# Mutations in a minibinder against outer membrane lipoprotein Blc

Target, outer membrane lipoprotein Blc: MASLWLLTGLTGCAARDDHLPPMPIAQSVDIERFMGDWYVIAHIPTFIERSAWQAVESYRLDDDGNVATTFTFLQDGFEGPRRTMHPRGFIVNKTSNAVWTMQFVWPFRADYRIAFVDPRYQLTIIGRERRDYVWIMAREPVLPPDIYCSLVARLAAIGYDPLALRQVPQQKGQPEITCTTNG

Starting binder: VEKKLSESKQKKLFKLMKRFLRLAREFKAKGLSPPAYVFDLAREYFSDDDDDLKYEFVMTVQLLAKQ

All structures and effects described here are computational predictions, not experimental measurements.

## Trial 1: Y55R and L64M

Together, Y55R and L64M in helix 3 are predicted to be strongly deleterious, so the starting design remains the reference. Binder Y55 lies against target I48 and R83 and hydrogen-bonds to Q75. Arginine loses that bond and places a positive charge beside R83, a plausible source of repulsion. M64 keeps the leucine's contacts with target F108 and A110 and adds R109, while the binder as a whole shifts position.

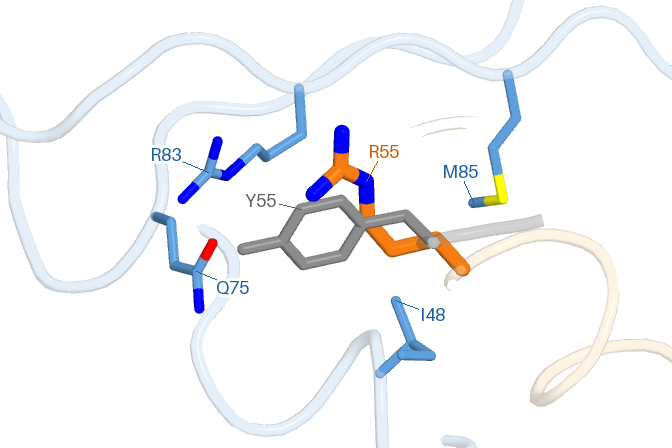
Y55R near target I48, Q75, R83 and M85, with the old side chain in gray, the new one in orange and target residues in blue. The close-ups each come from a single predicted structure, whose polar contacts are dashed; only those that persist from model to model count as bonds in the text.

## Trial 2: Q10L

With Q10L in helix 1, the binder is predicted to bind more weakly, and the mutation is discarded. The glutamine rests against target W106, whereas leucine finds no consistent partner. Added hydrophobicity seems to bring nothing here, although one lost contact may not be the whole explanation.

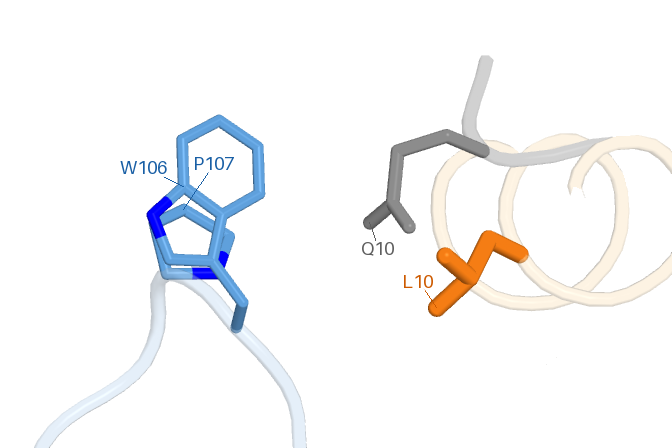
Q10L beside target W106 and P107.

## Trial 3: F14V, Y55E and L63P

The modelled interface deteriorates sharply with F14V, Y55E and L63P, and the reference stands. The variant cannot be placed reliably on the target, so only the original contacts are informative. In helix 1, binder F14 meets target P107 and F108. In helix 3, Y55 covers target I48 and R83, and L63 sits among F104, A110, R128 and Y133. Two aromatic rings are removed and proline probably disrupts the helix, but these effects cannot be separated.

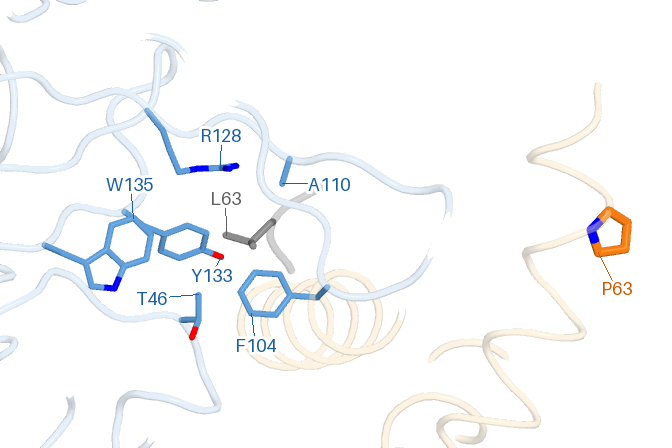
L63P, with the variant laid onto the earlier pose, among target F104, A110, R128 and Y133.

## Trial 4: Q62I and L64W

Q62I and L64W, both in helix 3, are predicted to destabilize the complex greatly and are not kept. Binder Q62 contacts target F47 and hydrogen-bonds to its backbone. Isoleucine does neither, touching T46 and Y133 instead. W64 retains target F108 but loses A110, perhaps because its ring is too bulky to lie where leucine does.

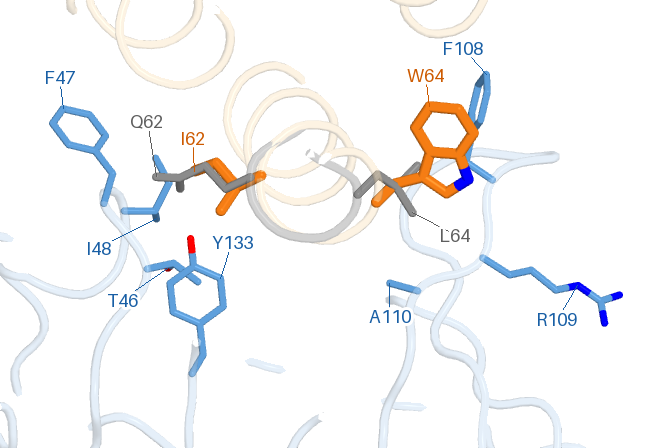
Q62I and L64W with target T46, F47, F108, A110 and Y133.

## Trial 5: Q62E

Q62E alone is predicted to be beneficial, and this variant becomes the reference. Glutamate preserves both interactions with target F47, adds packing against T46 and Y133, and hydrogen-bonds to Y133. It has the reach of glutamine, and its carboxylate is a good acceptor for backbone NH and hydroxyl groups, which may explain the gain. Binder A36 also comes into contact with target F47.

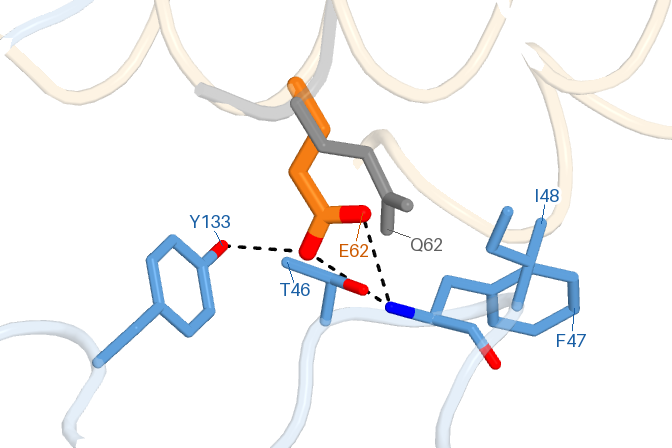
Q62E among target T46, F47, I48 and Y133.

## Trial 6: L21I and P35D

The modelled interface improves with L21I in helix 1 and P35D in helix 2, and both are carried forward. Binder position 21 still touches target F108, now joined by binder K18. D35 keeps the proline's contact with target F47 and adds a salt bridge to R50. Binder E62 exchanges its hydrogen bond to target Y133 for one to the I48 backbone. Neither mutation can be credited individually.

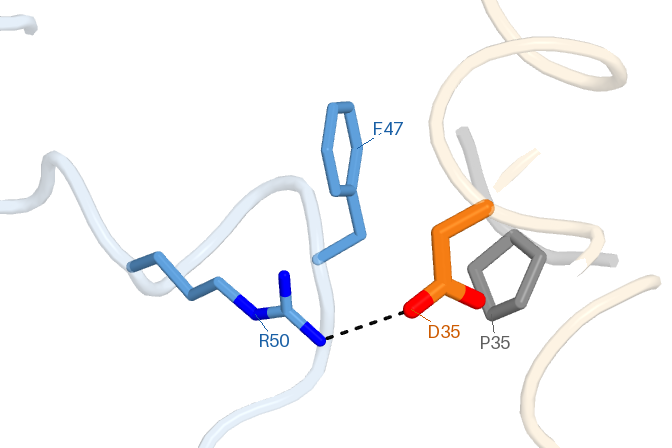
P35D beside target F47 and R50.

## Trial 7: E62T

E62T is predicted to destabilize the complex, so glutamate stays. Threonine touches target T46 and Y133 but loses F47 and the hydrogen bonds to the F47 and I48 backbone. The salt bridge from binder D35 also disappears. As with isoleucine, a short, β-branched side chain appears unable to reach target F47 from helix 3.

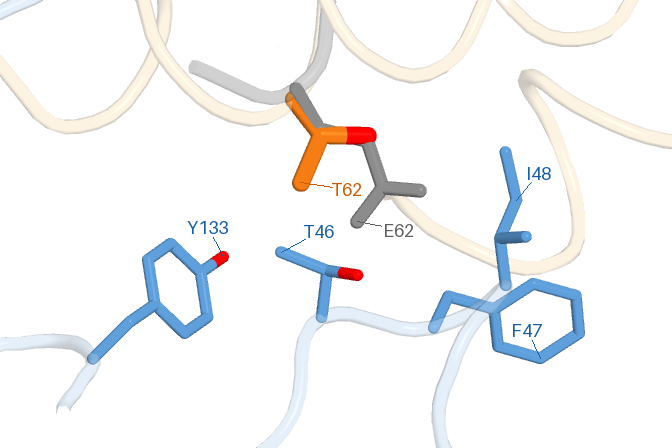
E62T with target T46, F47, I48 and Y133.

## Trial 8: M17W, D35I and M59I

A variant carrying M17W, D35I and M59I is predicted to bind much more weakly and is set aside. In helix 1, W17 keeps target F108 but loses V105, and binder K18 and I21 come away from F108, suggesting that the large ring crowds its neighbours. I35 retains target F47 but cannot form the R50 salt bridge. I59, in helix 3, keeps target T46, I48 and F104 while losing E49 and M85. Each mutation's share is unresolved.

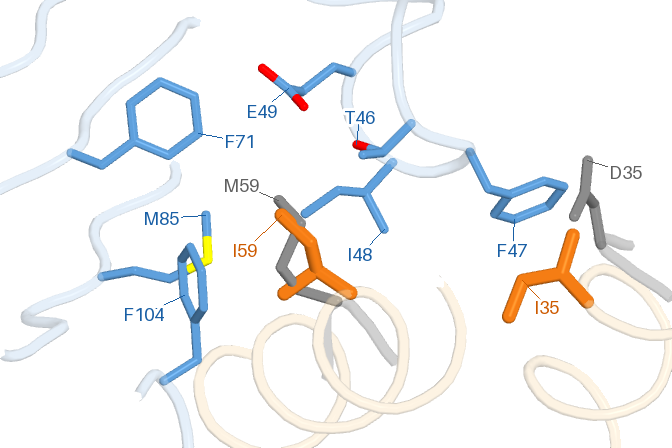
M59I and D35I with target T46, F47, I48, E49, M85 and F104.

## Trial 9: Q10W, F39I and K66M

The combination of Q10W, F39I and K66M is predicted to be deleterious, leaving the reference unchanged. Q10 only grazes target W106, while W10 lies against V105, which binder L13 no longer touches. In helix 2, replacing the F39 ring with isoleucine preserves target F47 but gives up I48. At the end of helix 3, M66 keeps target Y133 but loses D132 and a backbone hydrogen bond to R130. Methionine may be a poor match for this polar loop.

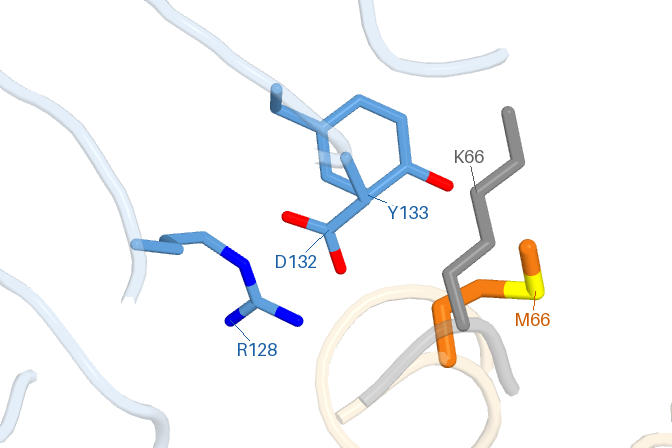
K66M near target R128, D132 and Y133.

## Trial 10: M17P, D51Q and T60L

With M17P, D51Q and T60L, the modelled interface deteriorates severely, and none is retained. No dependable binding arrangement emerges. In the reference, binder M17 contacts target V105 and F108, D51 forms a salt bridge with R83, and T60 touches F108. Proline probably distorts helix 1, while in helix 3 glutamine removes a complementary charge and leucine adds bulk. Any of these could contribute.

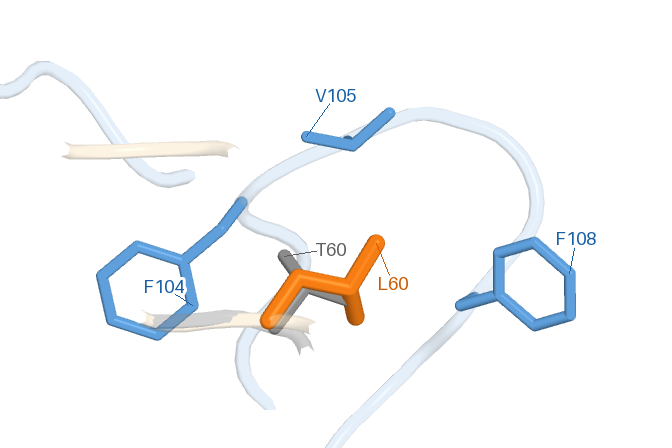
T60L near target F104, V105 and F108.

## Trial 11: E62L and K66H

E62L with K66H is predicted to be neutral, and the reference is kept. L62 cannot make the glutamate's hydrogen bonds but still contacts target F47. H66 stays against target D132 and Y133, losing the backbone bond to R130 and gaining a hydrogen bond to Y133. Reaching F47 may therefore matter more than bonding to it, although histidine could be offsetting a loss.

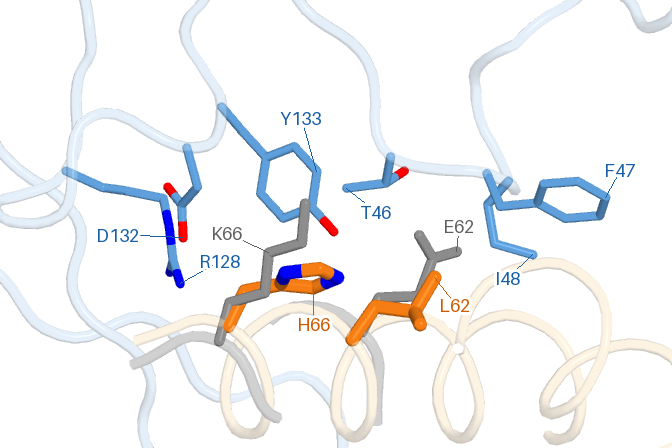
K66H and E62L with target T46, F47, D132 and Y133.

## Trial 12: D52S, M59I and T60F

Three helix 3 mutations, D52S, M59I and T60F, are predicted to destabilize the complex markedly and are dropped. The variant has no trustworthy placement. In the reference, binder D52 only brushes target T84, M59 sits among T46, I48, E49, M85 and F104, and T60 meets F108. A phenylalanine at binder position 60 might overfill the space beside target F108, but it is not tested alone.

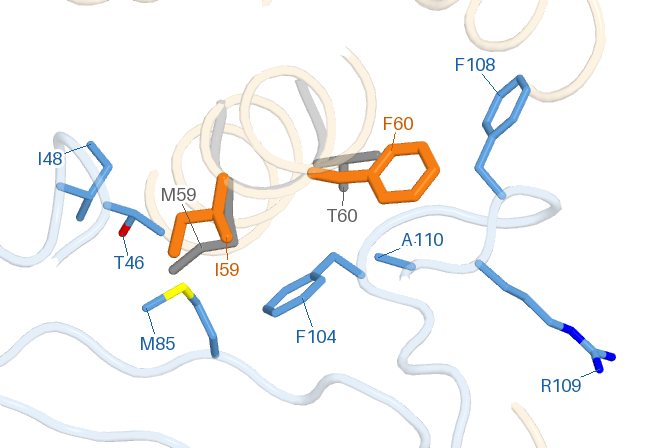
M59I and T60F with target T46, I48, M85, F104 and F108.

## Trial 13: D35S, Y55W and L63V

The binder is predicted to bind far more weakly with D35S, Y55W and L63V, so the reference holds. S35 keeps target F47 but loses the R50 salt bridge. W55 retains only target I48, giving up R83, M85 and the hydrogen bond to Q75, which suggests that a larger ring cannot stand in for tyrosine. The shorter V63 keeps its backbone bond to target R128 but no longer packs against that residue or F104.

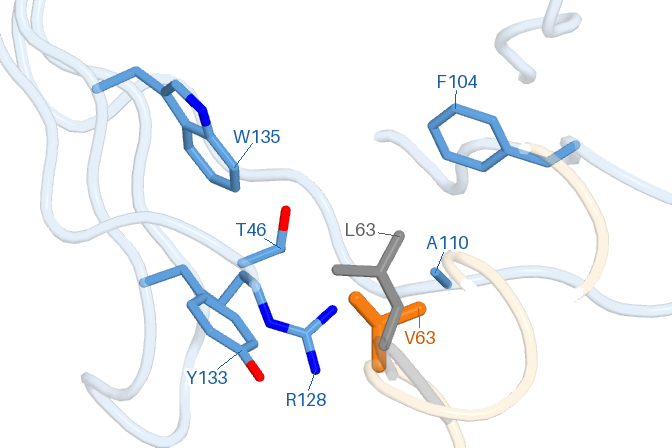
L63V among target F104, A110, R128 and Y133.

## Trial 14: S33N, D51E and K66N

S33N, D51E and K66N are together predicted to stabilize the complex, and all three enter the reference. Binder position 33, in a loop, has no consistent target contact before or after. E51 keeps the salt bridge to target R83 and, being one methylene longer, also packs against it. N66 trades the backbone bond to target R130 for a hydrogen bond to D132, still touching D132 and Y133.

Nearby, binder D52 now bonds to the backbone of target T84, and Y55 reaches F73. A closer fit at both ends of helix 3 may account for the gain, which comes despite the loss of binder D35's salt bridge.

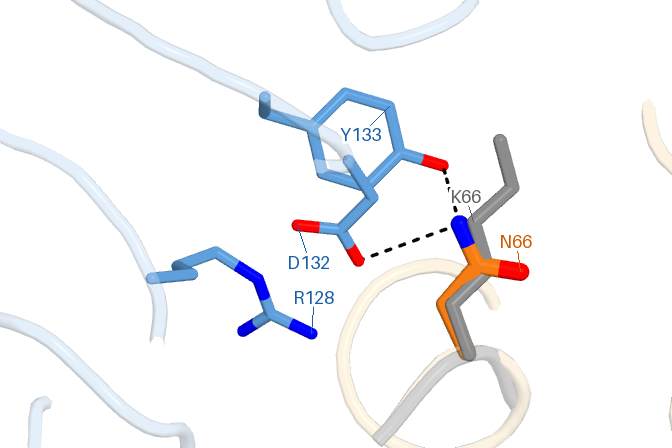
K66N beside target R128, D132 and Y133.

## Trial 15: D35Y, D52Y and F57P

The set D35Y, D52Y and F57P is predicted to be highly deleterious and is not adopted. Y35 only skims target F47 and Y133, whereas aspartate rests against F47. Y52 loses both the packing and the backbone hydrogen bond at target T84, and binder E51 parts from R83. P57 touches target V105 more than phenylalanine does, but proline within helix 3 probably disturbs this central binding element.

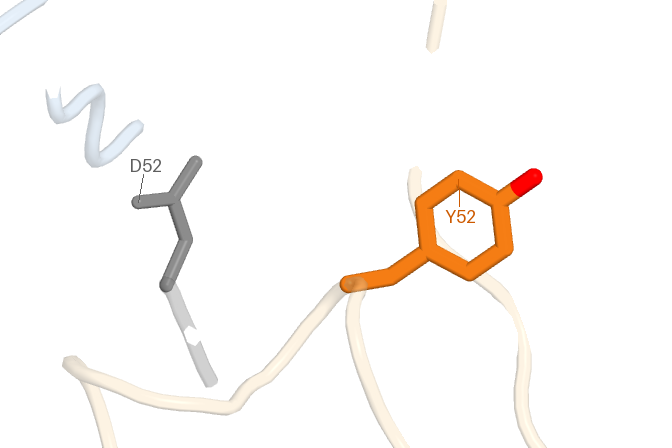
D52Y, with the old binder laid onto the new pose and no target residue close enough to be drawn.

## Trial 16: L63V and N66G

The modelled interface deteriorates with L63V and N66G, and both are discarded. Valine again falls short of target F104, although it keeps A110, R128 and Y133. G66 loses the hydrogen bond to target D132 and the packing against Y133, leaving only glancing contacts. Binder E62 also loses target Y133. Smaller side chains plausibly leave this end of helix 3 underpacked, and glycine may loosen it further.

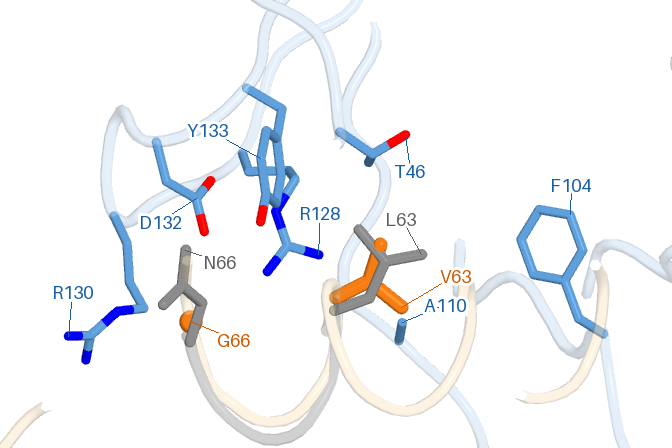
L63V and N66G with target F104, A110, R128, R130, D132 and Y133.

## Trial 17: D52T, M59V and L64I

D52T, M59V and L64I are predicted to leave binding essentially unchanged, so the reference stays. T52 preserves the hydrogen bond to the backbone of target T84. V59 loses target E49 but keeps T46, I48 and F104, and I64 adds F108 to its contact with A110. The tolerance of valine in this combination cautions against blaming β-branching at position 59 for the earlier results with M59I.

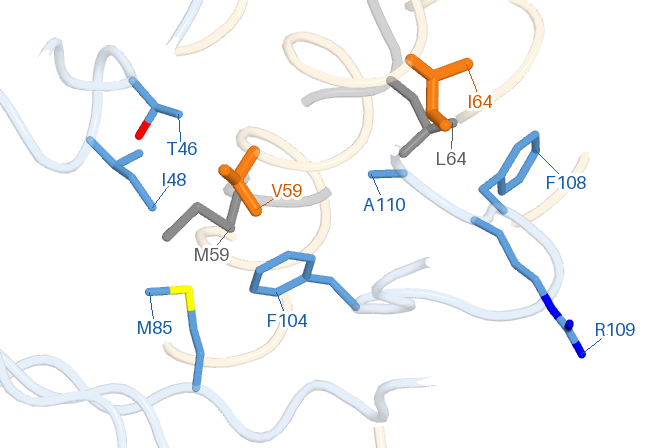
M59V and L64I with target T46, I48, F104, F108 and A110.

## Trial 18: Q10E

Q10E is predicted to be neutral and is not carried forward. In the current reference, binder Q10 has no persistent target contact, while glutamate lies against target W106. That contact evidently adds little, consistent with a peripheral position on helix 1 that accepts either polar side chain.

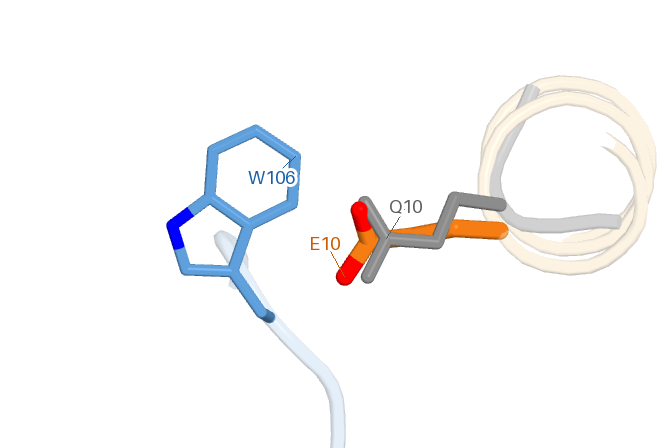
Q10E beside target W106.

## The final design

The best design overall is that of trial 14, which carries L21I, S33N, P35D, D51E, Q62E and K66N. It is predicted to bind much more tightly than the starting design, with a confidently modelled interface.

Final binder: VEKKLSESKQKKLFKLMKRFIRLAREFKAKGLNPDAYVFDLAREYFSDDDEDLKYEFVMTVELLANQ

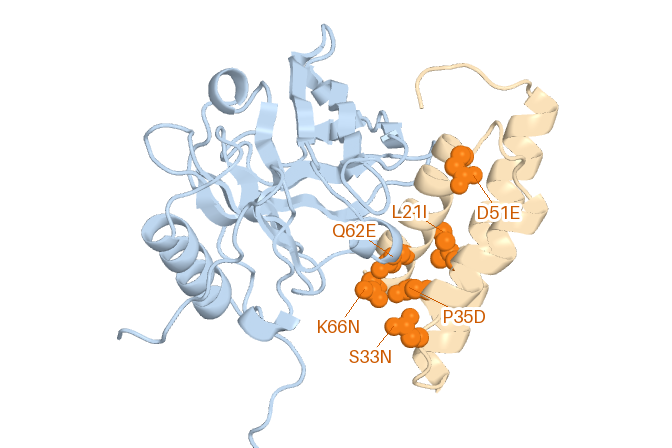
The final complex, with the target in pale blue, the binder in pale orange and side chains that differ from the start as orange spheres.

## What the predictions favor against Blc

Helix 3 of the binder carries most of the interface. The predictions favor an acidic residue at 51 to pair with target R83, and tyrosine at 55 to cover I48, F73, R83 and M85 while bonding to Q75. Position 59 suits an aliphatic side chain, such as methionine or valine, against target T46, I48 and F104. Leucine at 63 reaches target F104 where valine does not, and leucine or isoleucine fits at 64.

Position 62 appears to need a side chain that reaches target F47. Glutamate has the clearest support, as Q62E is the only predicted gain from a single mutation. At 66, a polar residue such as asparagine or histidine suits target D132 and Y133. In the other helices, binder F14, M17 and I21 form a hydrophobic surface against target F108, and F39 covers F47 and I48.

The predictions disfavor threonine at 62 and leucine at 10, each tested alone. Combined mutations suggest, less firmly, avoiding proline within helices 1 and 3, replacement of Y55 (notably by a positive charge beside target R83), added bulk at 17, 60 and 64, and smaller side chains at 63.